User: The target is the PRC-barrel domain-containing protein from Nostocales, possibly just one domain of it.
Target sequence: MFSIGDYVLNQKTGHLGKVVGYGNSLANNVDITTLRVIVTETANSQKQVFIVEDEVSRWVRWSVV
The starting binder is an antibody Fv, numbered straight along each chain: VH: EVQLQESGTELVKPGASVKISCKASGYLSEEDVIHWVKQRPEQGLEWIGYIIPFNGETKYNEKFKVKATLTADQSSSTAYMQLNSLTSEDSAVYFCKRANMLEVSADYWGQGTTLTVSS VL: DIELTQSPSSLSASLGGKVTITCKASQDISKYLGWYQHKPGKGPRLLIHYSYKLLPGIPSRFRGSGSGRDYSFSISNLEGGDIATYYCLQTHSGQTFGGGTKLEIK

Predicted structure:
Amino acid sequence: MFSIGDYVLNQKTGHLGKVVGYGNSLANNVDITTLRVIVTETANSQKQVFIVEDEVSRWVRWSVV
Amino acid sequence: EVQLQESGTELVKPGASVKISCKASGYLSEEDVIHWVKQRPEQGLEWIGYIIPFNGETKYNEKFKVKATLTADQSSSTAYMQLNSLTSEDSAVYFCKRANMLEVSADYWGQGTTLTVSS
Amino acid sequence: DIELTQSPSSLSASLGGKVTITCKASQDISKYLGWYQHKPGKGPRLLIHYSYKLLPGIPSRFRGSGSGRDYSFSISNLEGGDIATYYCLQTHSGQTFGGGTKLEIK
């Protein structure tokens, strides 16, 4: 579905980032495939870089804007 | 404070070519995209294409793929658009726009370059 | 190439009123659609991306909606500062601007 390096948008949280991998999560006894996304946010004039991991279905491919 | 600076207004004859520059302030990362947009009076805005200066990737509106050539000099943070075989239909204001794949609020427009093609 | 049909081409409305602008794509663009405001003598300003998401600093009286091929943009509580030309922009495959809507307030 997504490749490493793809740009993606989380439809629920609004996070915009770059795919770095896949993962798994156990939610309500169901194994759910997750997407691991590196996100950059600016807070108080400081850039912070972190991973957002969420179910694959919450992400869409982000087109060049 | 100025994010993009375009080259100045051009007055040219039909059949000529012109090269418009767009200099960005600061470093252009792999996520930075330079778009070109044409504005004619009463015609609105038309997207011409983009270039990613970091790697040279381009994409064109099919309508402009013969008319326009997009290039960039990453070391000077400058994008270029060459317009060929000019006609009166090419008379317009041309904007460059800087976007960023990871920051949607990064939406910066140049001041516009007015091109007049007259006999 | 993807075509966008933007309607209407011009509008006239009263201060405090509401206007709605539509944009229809020639194919499914999966919400990859933004809305721009363009005032004379100024550069265009992005108001909305991904069909409905407001850019930071844009008042909530601006709204976007839609999916598939059919998209809508509205401005409530119209102010004199809203006089502009508005454009939809698809970013699904390449980019395409709609034809624009000139808004006048009387």
Structures and outcomes here are all computed, not measured: each effect on binding is judged from how a structure prediction model rates the modelled interface. The first round puts tyrosine in place of heavy-chain Lys97, in CDR-H3. What does that mutation do?

Model: The predicted effect is negative, so the starting design remains the working design. Lys97 has only a slight contact with the target's Val65, and with tyrosine there the model finds no placement it trusts. So little contact was at stake that the contacts don't explain the loss.

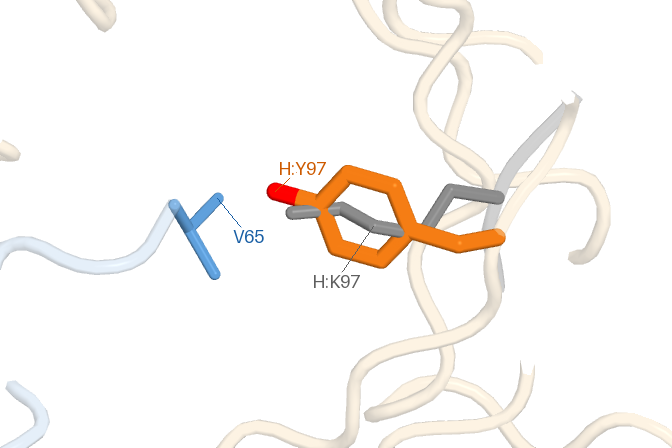
Heavy-chain Lys97 (gray) and the tyrosine replacing it (orange), with the target's Val65 in blue. Each close-up shows one of several predicted models, with close polar atoms joined by dashes; only those that persist from model to model count as bonds in the text.

User: Next, still in CDR-H3, threonine in place of heavy-chain Leu102. How does it fare?

Model: The predicted effect is strongly positive, and this becomes the working design. Leu102 rests against the target's Tyr7 and Gly17. Thr102 keeps both, adds Lys18, and hydrogen-bonds to Thr40 through its side chain as well as backbone to backbone. Its neighbor Glu103 now touches Thr40 and Glu41 and bonds to the backbone of Thr42, while Met101 gives up a backbone hydrogen bond to Trp62. The gain probably comes from the loop as a whole meeting the Thr40 to Thr42 stretch; this round can't show how much is owed to threonine's hydroxyl alone.

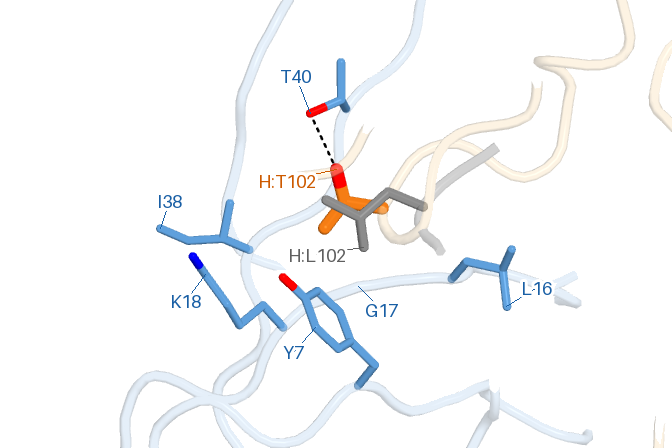
Threonine in place of heavy-chain Leu102, near the target's Tyr7, Leu16, Gly17, Lys18, Ile38 and Thr40.

User: One residue earlier, valine in place of heavy-chain Met101. Does the interface tolerate it?

Model: No, the predicted effect is strongly negative, and the mutation is dropped. Met101 reaches four target residues: Tyr7, Trp62, Ser63 and Val64. With valine, the model no longer settles on a reliable arrangement. Valine is also hydrophobic but shorter, so a likely reason is that it can't cover the same surface.

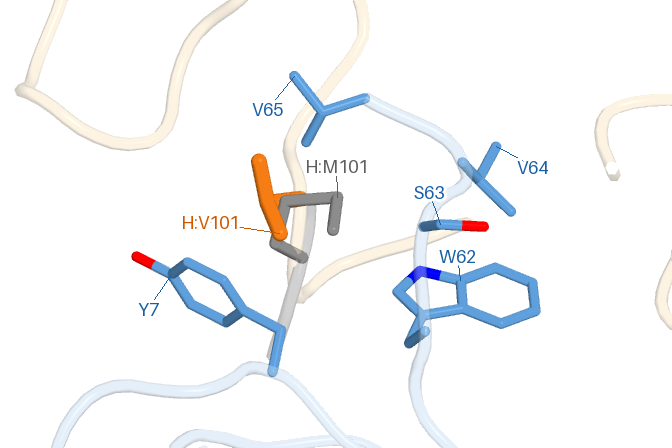
Valine in place of heavy-chain Met101, with the target's Tyr7, Trp62, Ser63, Val64 and Val65.

User: Now two mutations together: arginine in place of heavy-chain Val104, in CDR-H3, and aspartate in place of light-chain Tyr32, in CDR-L1. What happens?

Model: Together their predicted effect is strongly negative, so neither is kept. Val104 lies against the target's Leu16. Tyr32 lies against Trp62 and hydrogen-bonds to the backbone of Arg61. Neither replacement gets a dependable placement. Putting charges where the binder meets Leu16 and Trp62 is a plausible cause, but the round can't say which mutation does more harm.

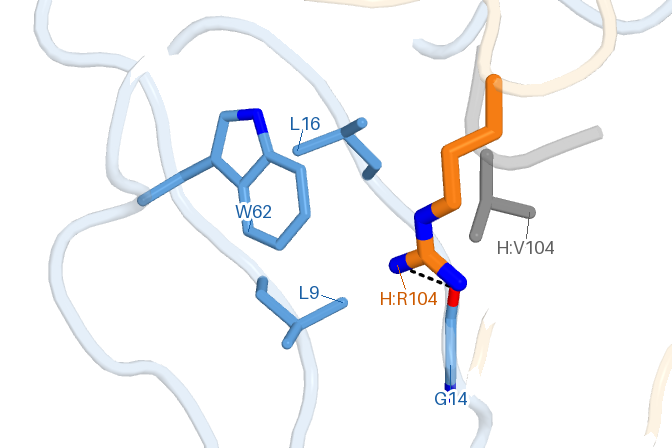
Arginine in place of heavy-chain Val104, with the target's Leu9, Gly14, Leu16 and Trp62.

User: In CDR-H1, arginine in place of heavy-chain Glu31. Which way does that go?

Model: Strongly negative, by prediction, and the working design is unchanged. Glu31 forms a salt bridge with the target's Lys18 and both touches and hydrogen-bonds to Tyr7. The arginine variant has no trustworthy pose. The likely problem is charge: arginine would set a positive group where a negative one was pairing with a lysine.

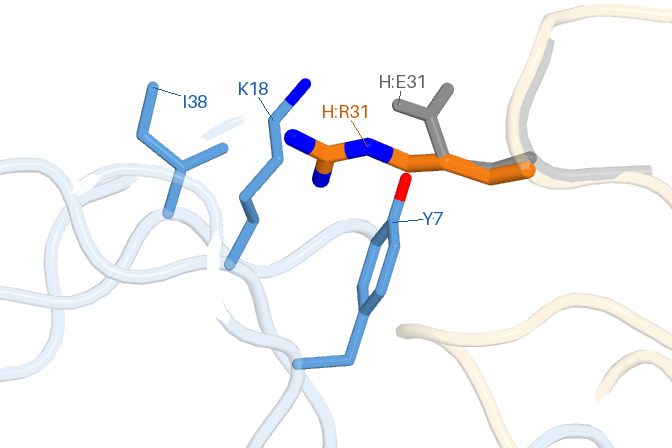
Arginine in place of heavy-chain Glu31, laid onto the earlier design's pose, with the target's Tyr7, Lys18 and Ile38.

User: Over to CDR-L2: isoleucine in place of light-chain Lys53?

Model: This one has a positive predicted effect and is carried forward. Lys53 hydrogen-bonds to the backbone of the target's Lys12 and touches Thr13 and Gly14. Ile53 gives up that bond and sits against Gln11 and Gly14 instead. One reading is that an uncharged, hydrophobic side chain suits this spot better than a positive one beside Lys12.

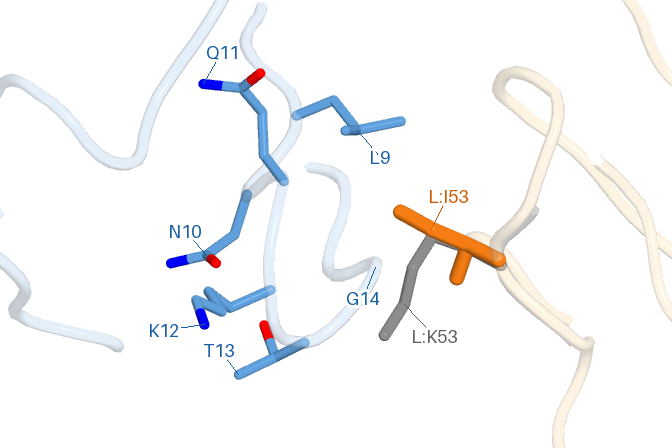
Isoleucine in place of light-chain Lys53, with the target's Leu9, Asn10, Gln11, Lys12, Thr13 and Gly14.

User: Another pair: arginine in place of heavy-chain Glu31, now combined with aspartate in place of light-chain Tyr50, in CDR-L2. What is the result?

Model: The pair's predicted effect is strongly negative, and the working design stands. This time the model does place the binder, but in a shifted pose. Arg31 hydrogen-bonds to the backbone of the target's Gly14 and touches Leu16, while the Glu31 contacts with Lys18 and Tyr7 are gone, as is the salt bridge from heavy-chain Glu30 to Lys18. Tyr50 had covered Leu9, Gln11, Val60 and Trp62; Asp50 holds nothing steadily. New contacts to Tyr7 and Lys47 from CDR-H2 evidently don't compensate. Lost charge pairing and lost aromatic contact may both matter, and their shares can't be separated.

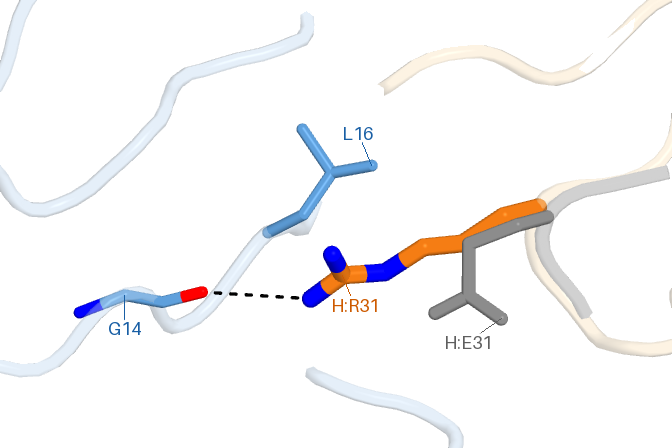
Arginine in place of heavy-chain Glu31, with the old binder laid onto the new pose and the target's Gly14 and Leu16 shown.

User: Back in CDR-H3, tyrosine in place of heavy-chain Ala99. Does it help or hurt?

Model: It hurts: the predicted effect is negative, and alanine stays. Yet Tyr99 keeps Ala99's contact with the target's Val65 and adds a hydrogen bond to Trp62. Around it, heavy-chain Met101 gains Trp62, light-chain Thr91 gains Val65, and light-chain His49 trades Leu9 and Gly14 for Leu16. The contact list doesn't account for the loss; the larger side chain may disturb its neighbors.

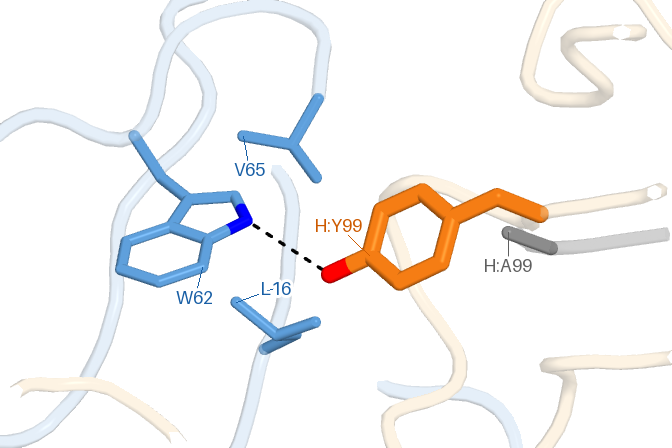
Tyrosine in place of heavy-chain Ala99, with the target's Leu16, Trp62 and Val65.

User: Then proline in place of heavy-chain Glu103, also in CDR-H3?

Model: A strongly negative predicted effect, so Glu103 remains. That glutamate touches the target's Thr40 and Glu41, and its side chain hydrogen-bonds to Thr42, both to the backbone and to the side chain. For the proline variant the model offers no pose worth trusting. Proline's side chain can't form hydrogen bonds, which probably contributes.

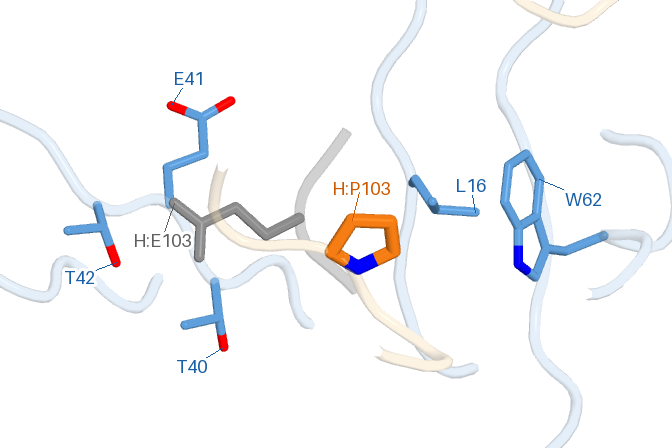
Proline in place of heavy-chain Glu103, with the target's Leu16, Thr40, Glu41, Thr42 and Trp62.

User: In CDR-L2, serine in place of light-chain Tyr52. Any effect?

Model: Essentially none is predicted, and the working design keeps its tyrosine. Tyr52 hydrogen-bonds to the backbone of the target's Gln11, whereas Ser52 makes no steady contact. Nearby, Ile53 swaps Gln11 for Thr13 and His49 loses Leu9. The inference is that Tyr52's bond adds little here.

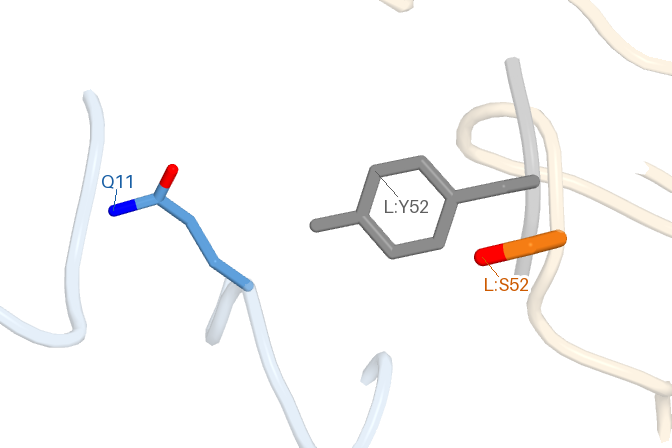
Serine in place of light-chain Tyr52, with the target's Gln11.

User: In CDR-H2, phenylalanine in place of heavy-chain Tyr50. What changes?

Model: The predicted effect is neutral, so this mutation isn't adopted. Tyr50 rests on the target's Val64; Phe50 does too and also reaches Val65. Meanwhile heavy-chain His35 loses its hydrogen bond to the backbone of Val65. Since tyrosine's hydroxyl makes no listed contact with the target, its removal would be expected to cost little.

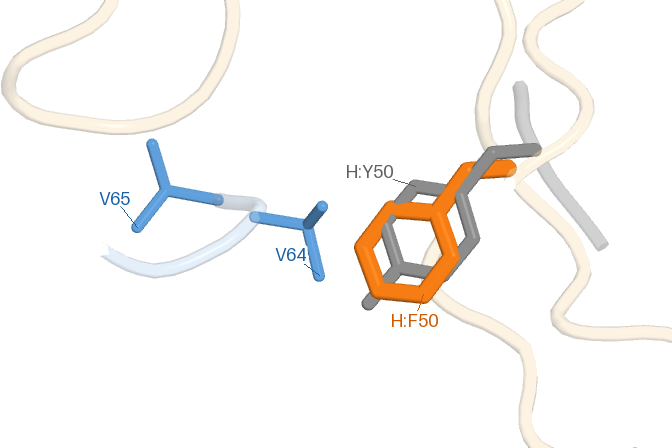
Phenylalanine in place of heavy-chain Tyr50, with the target's Val64 and Val65.

User: And tryptophan in place of light-chain Tyr32, in CDR-L1?

Model: Again no real change is predicted, and Tyr32 stays. Tryptophan loses the hydrogen bond to the backbone of the target's Arg61, keeps Trp62, and adds Leu9 and Val60. Wider hydrophobic contact may roughly offset the missing bond.

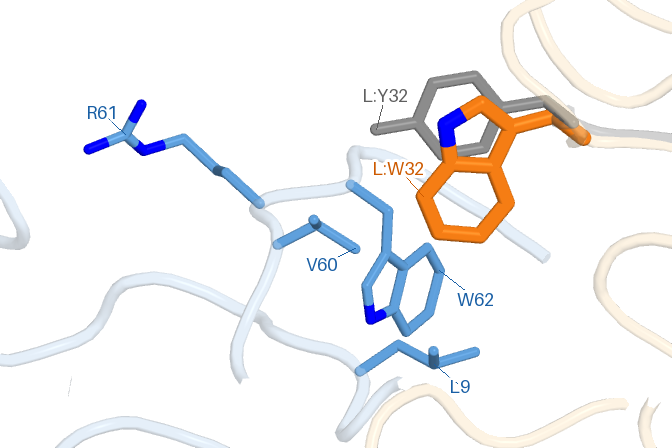
Tryptophan in place of light-chain Tyr32, with the target's Leu9, Val60, Arg61 and Trp62.

User: Two more at once: asparagine in place of heavy-chain Ser29, in CDR-H1, and arginine in place of light-chain Gln95, in CDR-L3. How do they do?

Model: As a pair, their predicted effect is negative, and both are set aside. Ser29 has no steady target contact, and Asn29 only grazes Lys47. Arg95 preserves Gln95's hydrogen bond to the backbone of Val65 and also lies against that residue. Nothing in these contacts explains the drop, nor shows which mutation causes it.

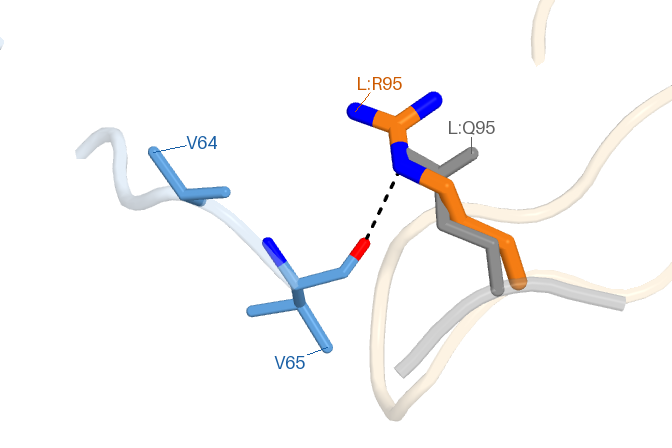
Arginine in place of light-chain Gln95, with the target's Val64 and Val65.

User: Another double: leucine in place of heavy-chain Tyr50 and phenylalanine in place of light-chain Tyr32. Where does that land?

Model: The predicted effect is positive, and both mutations enter the working design. Leu50 still meets the target's Val64, and Phe32 still meets Trp62. The hydrogen bonds to the backbones of Arg61, from Tyr32, and Val65, from heavy-chain His35, disappear. Heavy-chain Lys59 gains Val65, Met101 gains Trp62, Ile53 moves from Gln11 to Thr13, and His49 loses Leu9. Hydrophobic side chains seem well suited to both spots, but the gain belongs to the pair and can't be divided.

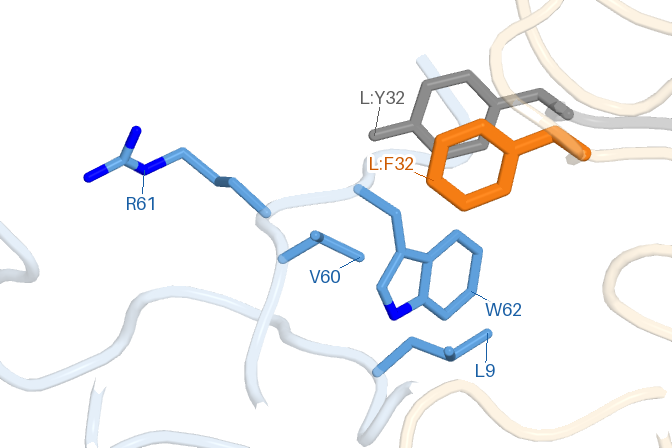
Phenylalanine in place of light-chain Tyr32, with the target's Leu9, Val60, Arg61 and Trp62.

User: With those in place, leucine in place of heavy-chain Thr102. Does the residue matter now?

Model: Hardly, by prediction: the effect is neutral, and threonine stays. Leu102 loses the side-chain hydrogen bond to the target's Thr40 but keeps the backbone one, along with Tyr7 and Gly17, and touches Lys18 and Thr40. In this context the hydroxyl looks dispensable, perhaps because leucine's added hydrophobic contact makes up for it.

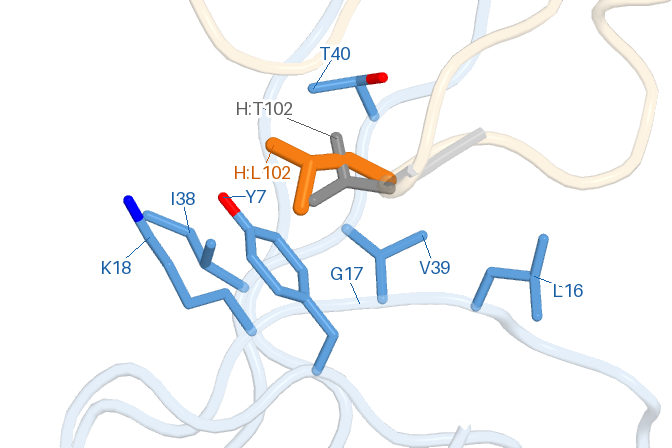
Leucine in place of heavy-chain Thr102, with the target's Tyr7, Leu16, Gly17, Lys18, Ile38, Val39 and Thr40.

User: And tryptophan in place of light-chain Phe32?

Model: No meaningful change is predicted, so phenylalanine is retained. Trp32 keeps the target's Trp62 and adds Leu9 and Val60, yet the extra contact brings no predicted gain. Either aromatic side chain appears to serve.

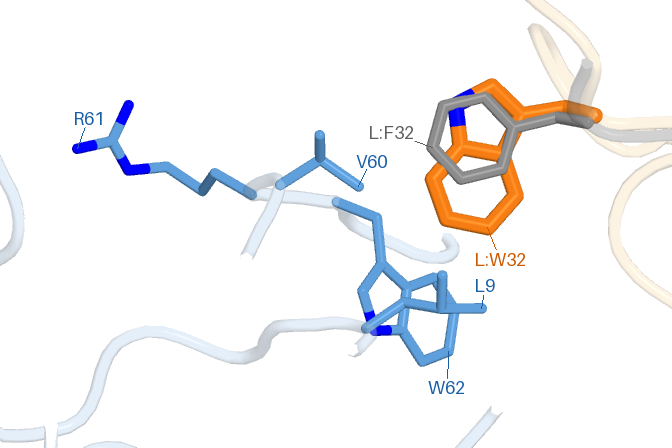
Tryptophan in place of light-chain Phe32, with the target's Leu9, Val60, Arg61 and Trp62.

User: Which design is best overall, and what does it contain?

Model: The best is the working design with threonine at heavy-chain 102, leucine at heavy-chain 50, isoleucine at light-chain 53 and phenylalanine at light-chain 32. Its predicted improvement over the start is large.
Final sequences: VH: EVQLQESGTELVKPGASVKISCKASGYLSEEDVIHWVKQRPEQGLEWIGLIIPFNGETKYNEKFKVKATLTADQSSSTAYMQLNSLTSEDSAVYFCKRANMTEVSADYWGQGTTLTVSS VL: DIELTQSPSSLSASLGGKVTITCKASQDISKFLGWYQHKPGKGPRLLIHYSYILLPGIPSRFRGSGSGRDYSFSISNLEGGDIATYYCLQTHSGQTFGGGTKLEIK

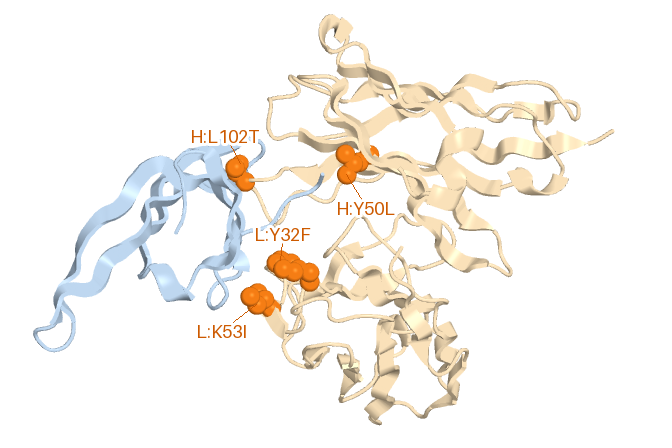
The whole final complex, with the target in pale blue, the binder in pale orange and the side chains that differ from the start as orange spheres.

User: So what does this target want from a binder?

Model: The predictions favor a CDR-H3 that runs along the target's Thr40 to Thr42 while covering Tyr7 and Trp62. Met101 looks central, and the shorter valine fares badly there. Glu103 is best kept for its hydrogen bonds to Thr42, and proline avoided. At 102, threonine brings a large gain early on, yet leucine does as well in the later design, so the loop's backbone bond to Thr40 may matter more than the side chain.

In CDR-H1, the predictions favor a negative charge at Glu31, facing Lys18; arginine fails there both alone and in a pair. Glu30 also pairs with Lys18, though it is never mutated by itself.

Hydrophobic contact suits the rest. Light-chain 32 accepts tyrosine, phenylalanine or tryptophan against Trp62, and heavy-chain 50 accepts tyrosine, phenylalanine or leucine against Val64. Isoleucine is favored over lysine at light-chain 53, near Lys12. Aspartate at light-chain 32 or 50 and arginine at heavy-chain 104 appear only in failing pairs, so caution about charge there is reasonable but unproven individually.

Tyrosine is disfavored at heavy-chain 97 and 99, for reasons the contacts leave unclear. More contacts don't guarantee a better prediction, and some hydrogen bonds, such as Tyr52's to Gln11, can go at little predicted cost. Whether any of these designs really binds remains unknown.